Designing a minibinder against ATP synthase subunit delta

The binder covers a largely hydrophobic surface on ATP synthase subunit delta from a Poribacteria bacterium. The surface consists of strands flanked by helices, with charged side chains around its edge.

Target sequence: MTKAEVARRYARALVKSAVDYVRVDTNALREILHSSEEFRQLLSNPLIPPKEKSRIIREMFEGKLHTVTLNFLDTLVERRREKLLPEILNAFQDELDRFEGTLVVKAVTAVSMTQEQMERLEDKIASLTGRRVRLETNVDPSIKGGILIKIGDRTIDATIDTAFQKLRENLIKRVR

Starting binder, 65 residues: MELSPEMRFEIAEELLEIVEEQFEALAKNAGNKKDRRKYKAGVILVRILMAELEQAREEYKREEQ

Backbone model:
Amino acid sequence: MTKAEVARRYARALVKSAVDYVRVDTNALREILHSSEEFRQLLSNPLIPPKEKSRIIREMFEGKLHTVTLNFLDTLVERRREKLLPEILNAFQDELDRFEGTLVVKAVTAVSMTQEQMERLEDKIASLTGRRVRLETNVDPSIKGGILIKIGDRTIDATIDTAFQKLRENLIKRVR
Amino acid sequence: MELSPEMRFEIAEELLEIVEEQFEALAKNAGNKKDRRKYKAGVILVRILMAELEQAREEYKREEQ
């Protein structure tokens, strides 16, 4: 079983437990995992006995995480899976999207979008589809100009290269 | 997931408006005359595309009758 498969199993269990608490708590864990070398070292240290590691984790997060989340962390430590926490948190977003029916929109842009532009696009798509939308953006300078988005299996291409092709096609449209 | 032609026209229009804004910002912040002219040409191209999109939308609506 790969690291990704194990992480996905734990993420599914976490989503099923309590989505509202878990969303807030996983964001908090993600932030601390990024900002605290001490926490990362605690997770990766094989010399700390599981009971001691669980105790330290509970003291760190006493009153900050919901009991369900703390019990989940205890289970990871007990199973010697706490090193997978980064992978589990990443898989959690995918499982949450699946559970909530969130429409994931992937955008590739020539230059980065402003926060206002991202919110406008998210709001427009949400209004049109009636669904919760999460926009993922990547900057790829090789597209030279414009934006390409994927919504499910559909692609909407507003790049400069496609614009030139469509203009050319429109000039010779109805030849057939 | 099914996107109706009307939804696709609406989304494409929003994308082109964002692209126009991006070219306008690039032109305003350009460090030399050559780049500024390039980005202003991009604004003009996007406006032409927006007009083409509107014509396509009107044609689609007529065919729907």

Target residues named here are all numbered above 100, and lower numbers belong to the binder. The binder's first helix lies along L121, I125, L128 and the strand residues I147 and I156, while its second meets I160, A163 and F164. All structures and effects come from computation, and none has been confirmed by experiment. Each design is compared with the parent, the best design so far, which is initially the starting binder.

1. Q: What does Q22F+L49F do, with one change in each helix? A: It is predicted to weaken binding. Q22 rests on V111, and F22 additionally reaches T109, M113, Q117 and I147. F49 keeps the leucine's contact with A163 and adds K166. The rings touch more of the target, so the contacts alone do not explain the loss.

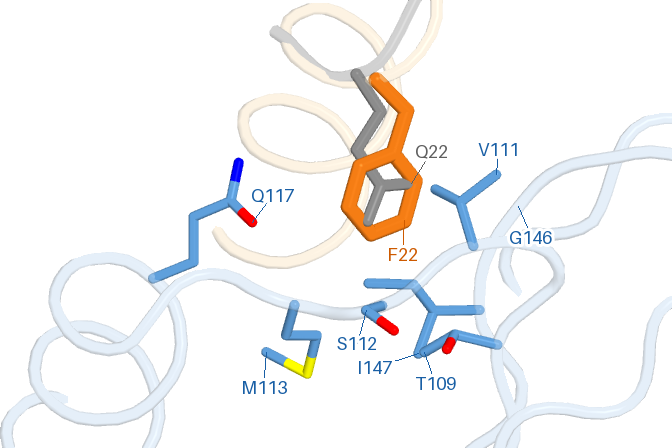
Q22F near target V111, M113, Q117 and I147, with the old side chain gray, the new one orange and target residues blue. Each close-up shows one of several predicted models, with close polar atoms joined by dashes; the text follows the consensus of the predictions, so the two can differ.

2. Q: How does Q22S+L26P in the first helix fare? A: Computed binding goes down. Q22 packs against V111 and L26 grazes it, but neither replacement holds a steady contact. Serine is probably too short, and proline, lacking a backbone NH, may disturb the helix.

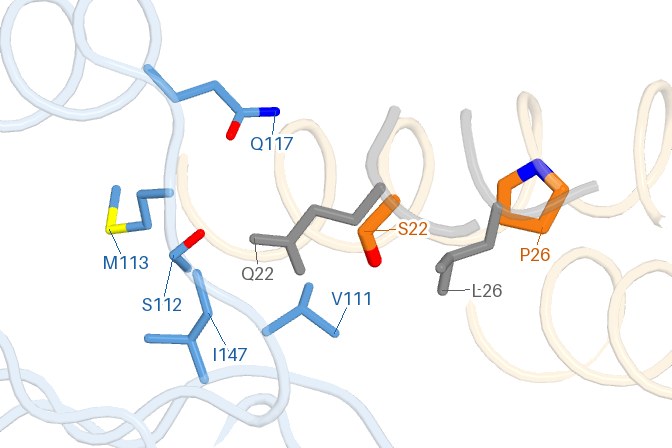
Q22S+L26P near target V111, M113 and Q117.

3. Q: What follows from I11L+I18N+E21T along the same helix? A: It is expected to reduce affinity sharply, and no reliable complex emerges. In the parent, I11 sits against I125, L128 and I156, and I18 against M113, Q117 and I147. E21 hydrogen-bonds to Q117 and forms a salt bridge with R120. Any of these could be disrupted.

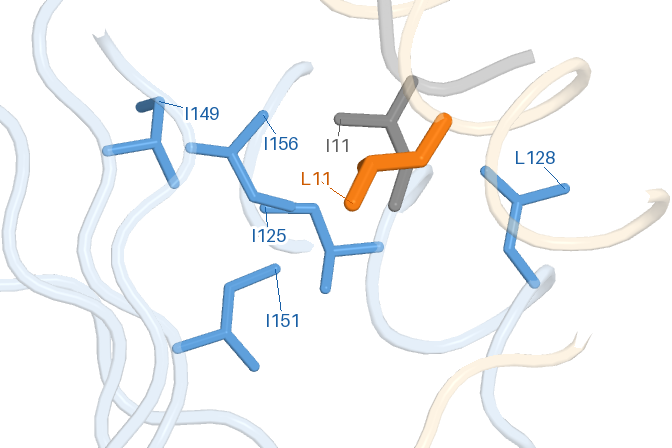
I11L among target I125, L128 and I156.

4. Q: What about E10D+E14G, one helical turn apart? A: Computed binding falls steeply, and the binder's placement becomes uncertain. The parent's E10 pairs with K124 and lies on L128, while E14 pairs with R120 and lies on K124. Both replacements have less reach and favor helices less, which may explain the fall.

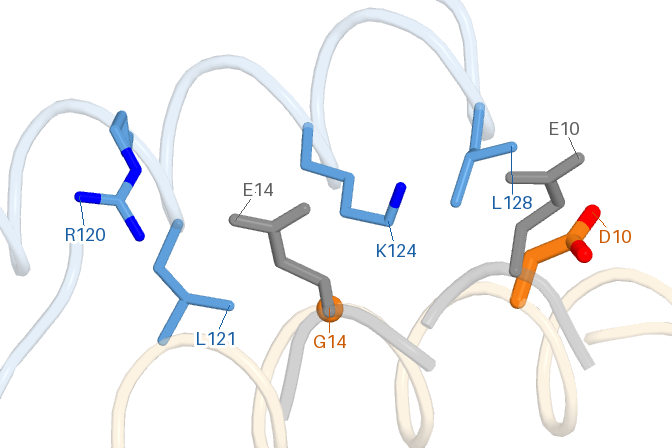
E10D+E14G near target R120, K124 and L128.

5. Q: How does I18N+L45Y compare? A: The pair is predicted to weaken binding. N18 retains Q117 and I147 but loses M113. L45 packs against I160 and F164, whereas Y45 only brushes F164. Both changes put polar groups by hydrophobic surface, a likely cost despite new contacts from E14 to L121 and L49 to F164.

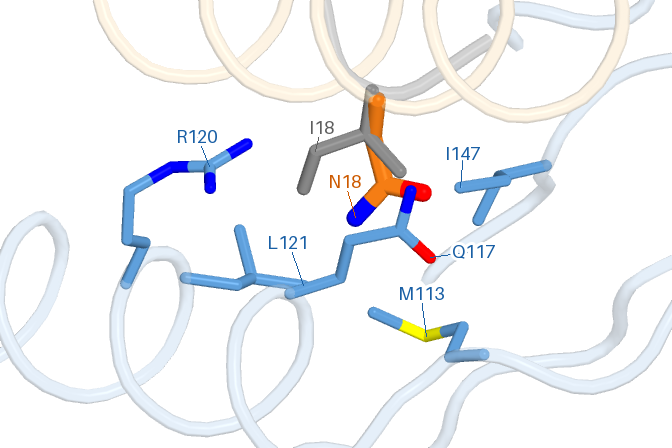
I18N near target M113, Q117 and I147.

6. Q: What happens with E17L+E21F+Q22K, midway along the first helix? A: A large drop in affinity is expected, with no dependable binding geometry. The parent's E17 skims R120, E21 engages Q117 and R120, and Q22 meets V111. Removing two acids and adding a lysine near R120 may be electrostatically unfavorable.

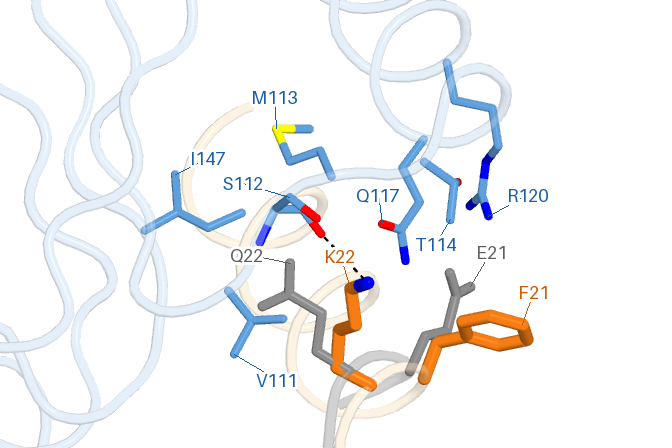
Q22K+E21F near target V111, Q117 and R120.

7. Q: What is the effect of L15A+V19I, facing the strands? A: Computed binding declines. L15 spans L121, I147, I149, I156 and A158, but alanine keeps only I147, probably leaving a hollow. Position 19 stays on G146 and trades I147 for T109. Neighbors shift too: I18 leaves I147 for R120 and L121, E21 loses its hydrogen bond to Q117, and F23 leaves I160.

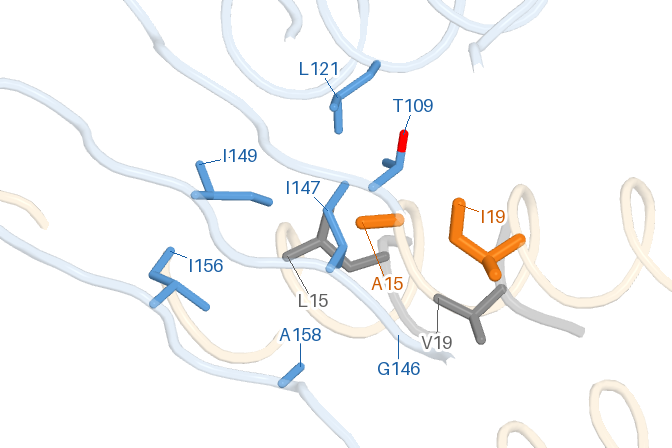
L15A+V19I near target G146, I147, I149 and I156.

8. Q: How does the first helix respond to A12P+I18Y? A: Binding is predicted to weaken greatly, and the model cannot place the binder with confidence. A12 originally just reaches I156. Proline there could kink the helix, while tyrosine may crowd the space I18 fills between M113, Q117 and I147.

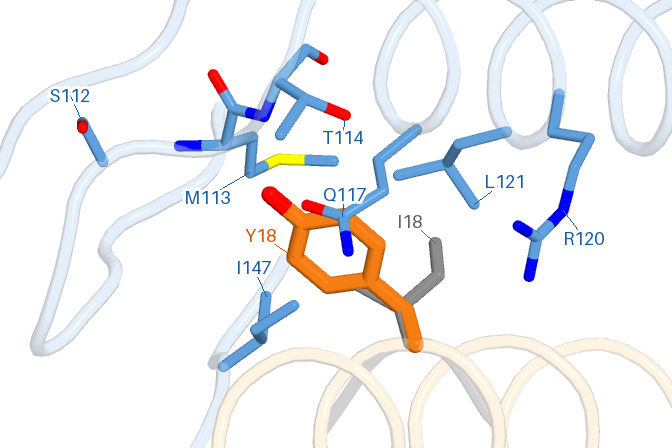
I18Y laid onto the parent's pose, near target M113, Q117 and I147.

9. Q: What does E14V+L15M+Q55R bring? A: It is expected to enhance affinity, and this design becomes the parent. V14 gives up the salt bridge to R120, keeps K124 and gains L121. Flexible M15 releases L121 but retains I147, I149, I156 and A158. Position 55 has no steady contact before or after. Hydrophobic packing shared between 14 and 15 plausibly outweighs the lost charge pair, though no change is tested alone.

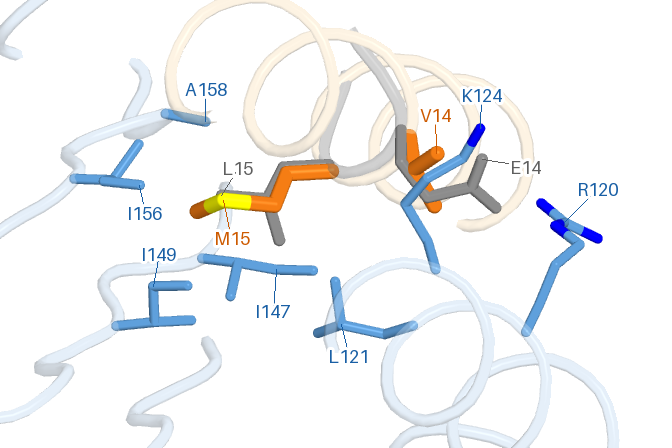
L15M+E14V near target L121, K124, I147 and I156.

10. Q: What does R8Y+E10V+I11M do early in the first helix? A: Computed binding drops heavily, leaving no trustworthy pose. The parent's R8 touches I156 and sits near the like-charged R154. Any relief from removing that charge may be outweighed by losing the E10 salt bridge to K124 or altering the fit of I11 against I125, L128 and I156.

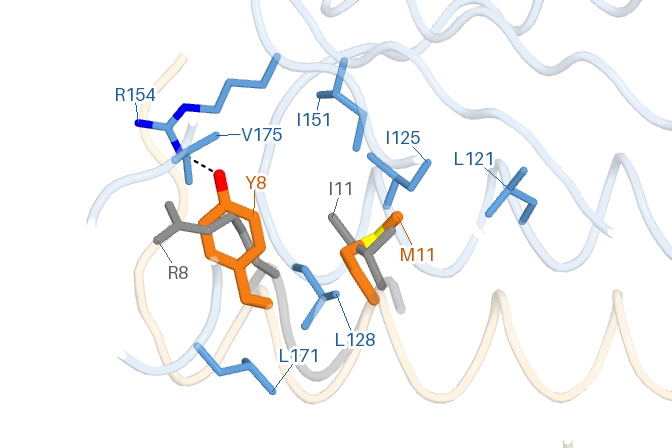
I11M+R8Y near target I125, L128, I151 and R154.

11. Q: And E10G+V14Q+V19Y? A: This is expected to reduce affinity substantially. G10 loses the salt bridge and scarcely reaches K124 or L128, and I11 also leaves L128. Q14 keeps the valine's partners and adds R120. Y19 leaves I147 for G145 and I160, hydrogen-bonding to the G146 backbone. That bond apparently cannot offset the loosened packing.

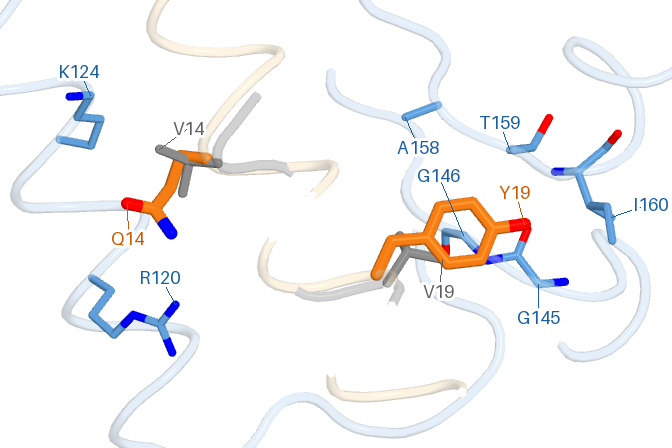
V19Y+V14Q near target R120, K124, G146 and I160.

12. Q: How does V19S+F23K+L49W, across both helices, turn out? A: Much weaker binding is predicted, without a credible docked arrangement. In the parent, V19 covers G146 and I147, F23 covers I160, and L49 meets A163. Serine and lysine probably suit these nonpolar spots poorly, and tryptophan may be too bulky.

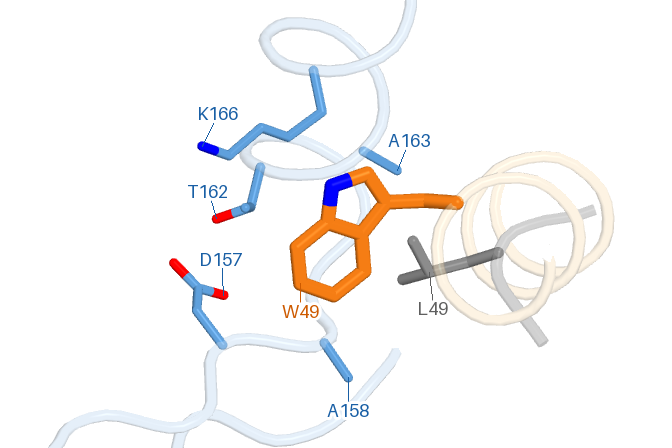
L49W near target A158, A163 and K166.

13. Q: What comes of M1R+E10S+V19I? A: Computed binding goes down a long way. M1, in the opening loop, packs against L103, T129 and R131, whereas R1 loses that packing and brings positive charge close to R131. S10 keeps L128 but loses the K124 salt bridge. I19 preserves the valine's contacts, so the other two changes are the likelier causes.

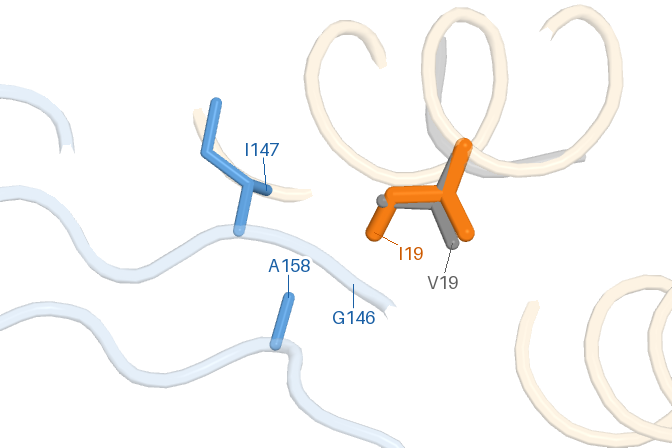
V19I near target G146, I147 and A158.

14. Q: Where does E2Y+E21L+F23Y lead? A: It is predicted to weaken binding. Y2 loses the glutamate's faint contact with R154. L21 only grazes Q117 and R120, giving up the hydrogen bond and salt bridge. Those losses may outweigh the gains: Y23 keeps I160 and bonds to the K144 backbone, and E17 pairs with R120.

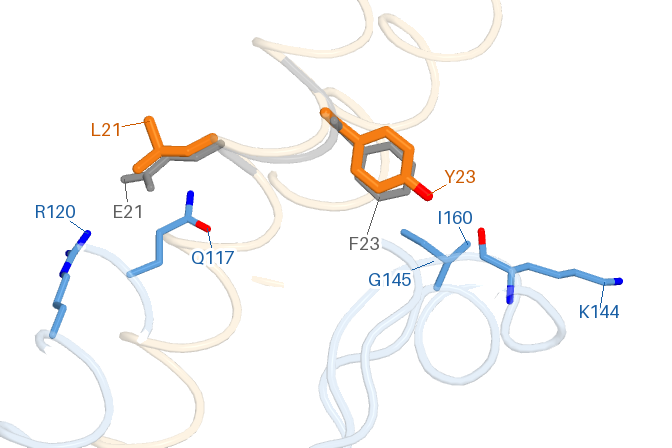
F23Y+E21L near target Q117, R120, K144 and I160.

15. Q: What about M1F+A12Y, in the opening loop and first helix? A: Computed binding goes up, making this the new parent. F1 keeps L103 and T129 and exchanges R131 for I151. Where alanine hardly reaches I156, Y12 packs on it and on A158. Both rings plausibly cover more hydrophobic surface. In the second helix, I48 now meets L167 and E52 pairs with R174, so the credit cannot be assigned.

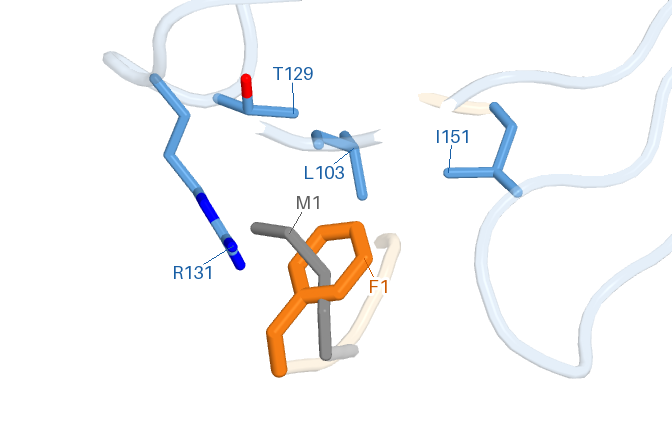
M1F near target L103, T129, R131 and I151.

16. Q: How does R8Q+L45F perform? A: Predicted binding stays about the same. Q8 removes the like charge beside R154 and only brushes R154 and I156. F45 meets I160, A163 and F164, just as leucine does. Contacts from I48 to L167 and E52 to R174 disappear, as does the approach of R55 to R174, so gains and losses may cancel.

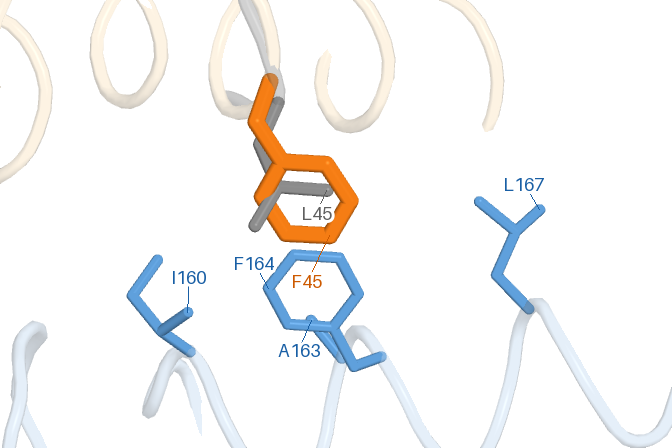
L45F near target I160, A163, F164 and L167.

17. Q: What does L45F+E63A do in the second helix? A: It is expected to leave affinity essentially unchanged, so the parent stays. F45 again matches the leucine's contacts, and position 63 has no steady partner either way. R8 gains a hydrogen bond to the T155 backbone, while L3 leaves I151 and I48 leaves L167. Position 45 seems to accept either hydrophobic side chain.

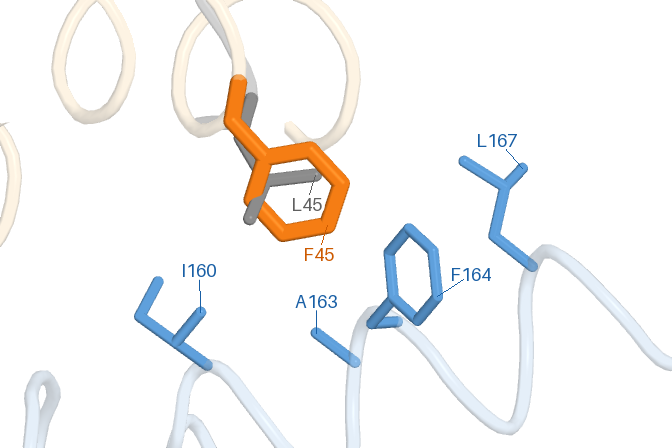
L45F beside target I160, A163 and F164.

18. Q: What results from M7E+F23K in the first helix? A: It is predicted to weaken binding severely. E7 still lies on L128, but sets a charge against a surface probably better suited to methionine. K23 loses the phenylalanine's contact with I160. Y12 gains a hydrogen bond to K166, while L3, I48 and E52 lose I151, L167 and R174, respectively.

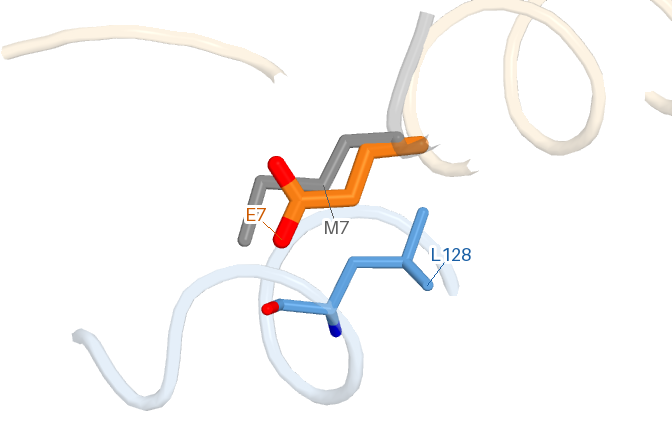
M7E beside target L128.

The best design overall is design 15, which carries M1F+A12Y+E14V+L15M+Q55R. It is predicted to bind more strongly than the start, with a confidently modelled interface.

Final sequence: FELSPEMRFEIYEVMLEIVEEQFEALAKNAGNKKDRRKYKAGVILVRILMAELERAREEYKREEQ

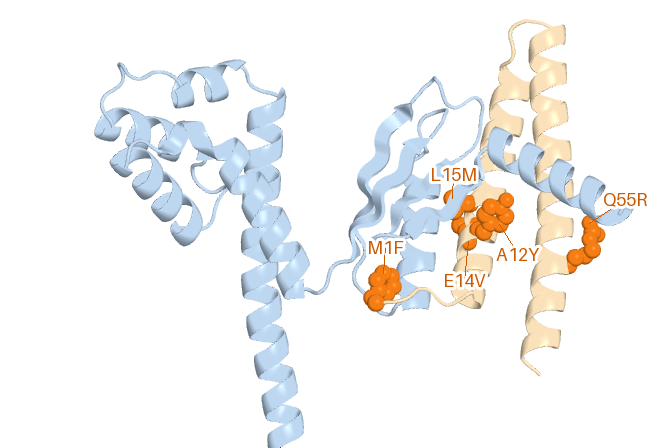
The final complex, with the target pale blue, the binder pale orange and side chains that differ from the start as orange spheres.

What does this target want from a binder? The predictions favor a continuous hydrophobic face along the first helix: M7 and I11 on L128, V14 on L121, M15 across I147, I149 and I156, I18 by M113, and compact V19 over G146. Aromatic rings fit at position 1 by L103 and I151, at 12 by I156 and A158, and at 23 on I160. On the second helix, leucine or phenylalanine suits position 45 against I160 and F164, with leucine at 49 on A163.

At the edge, the predictions favor keeping E10 for K124 and E21 for Q117 and R120, since every design replacing either loses computed affinity. They disfavor proline or glycine in the first helix, alanine at 15, and polar or charged substitutes on the hydrophobic face, as well as added bulk at 22 and 49 together. Because the changes come in groups, these preferences at individual positions remain inferences.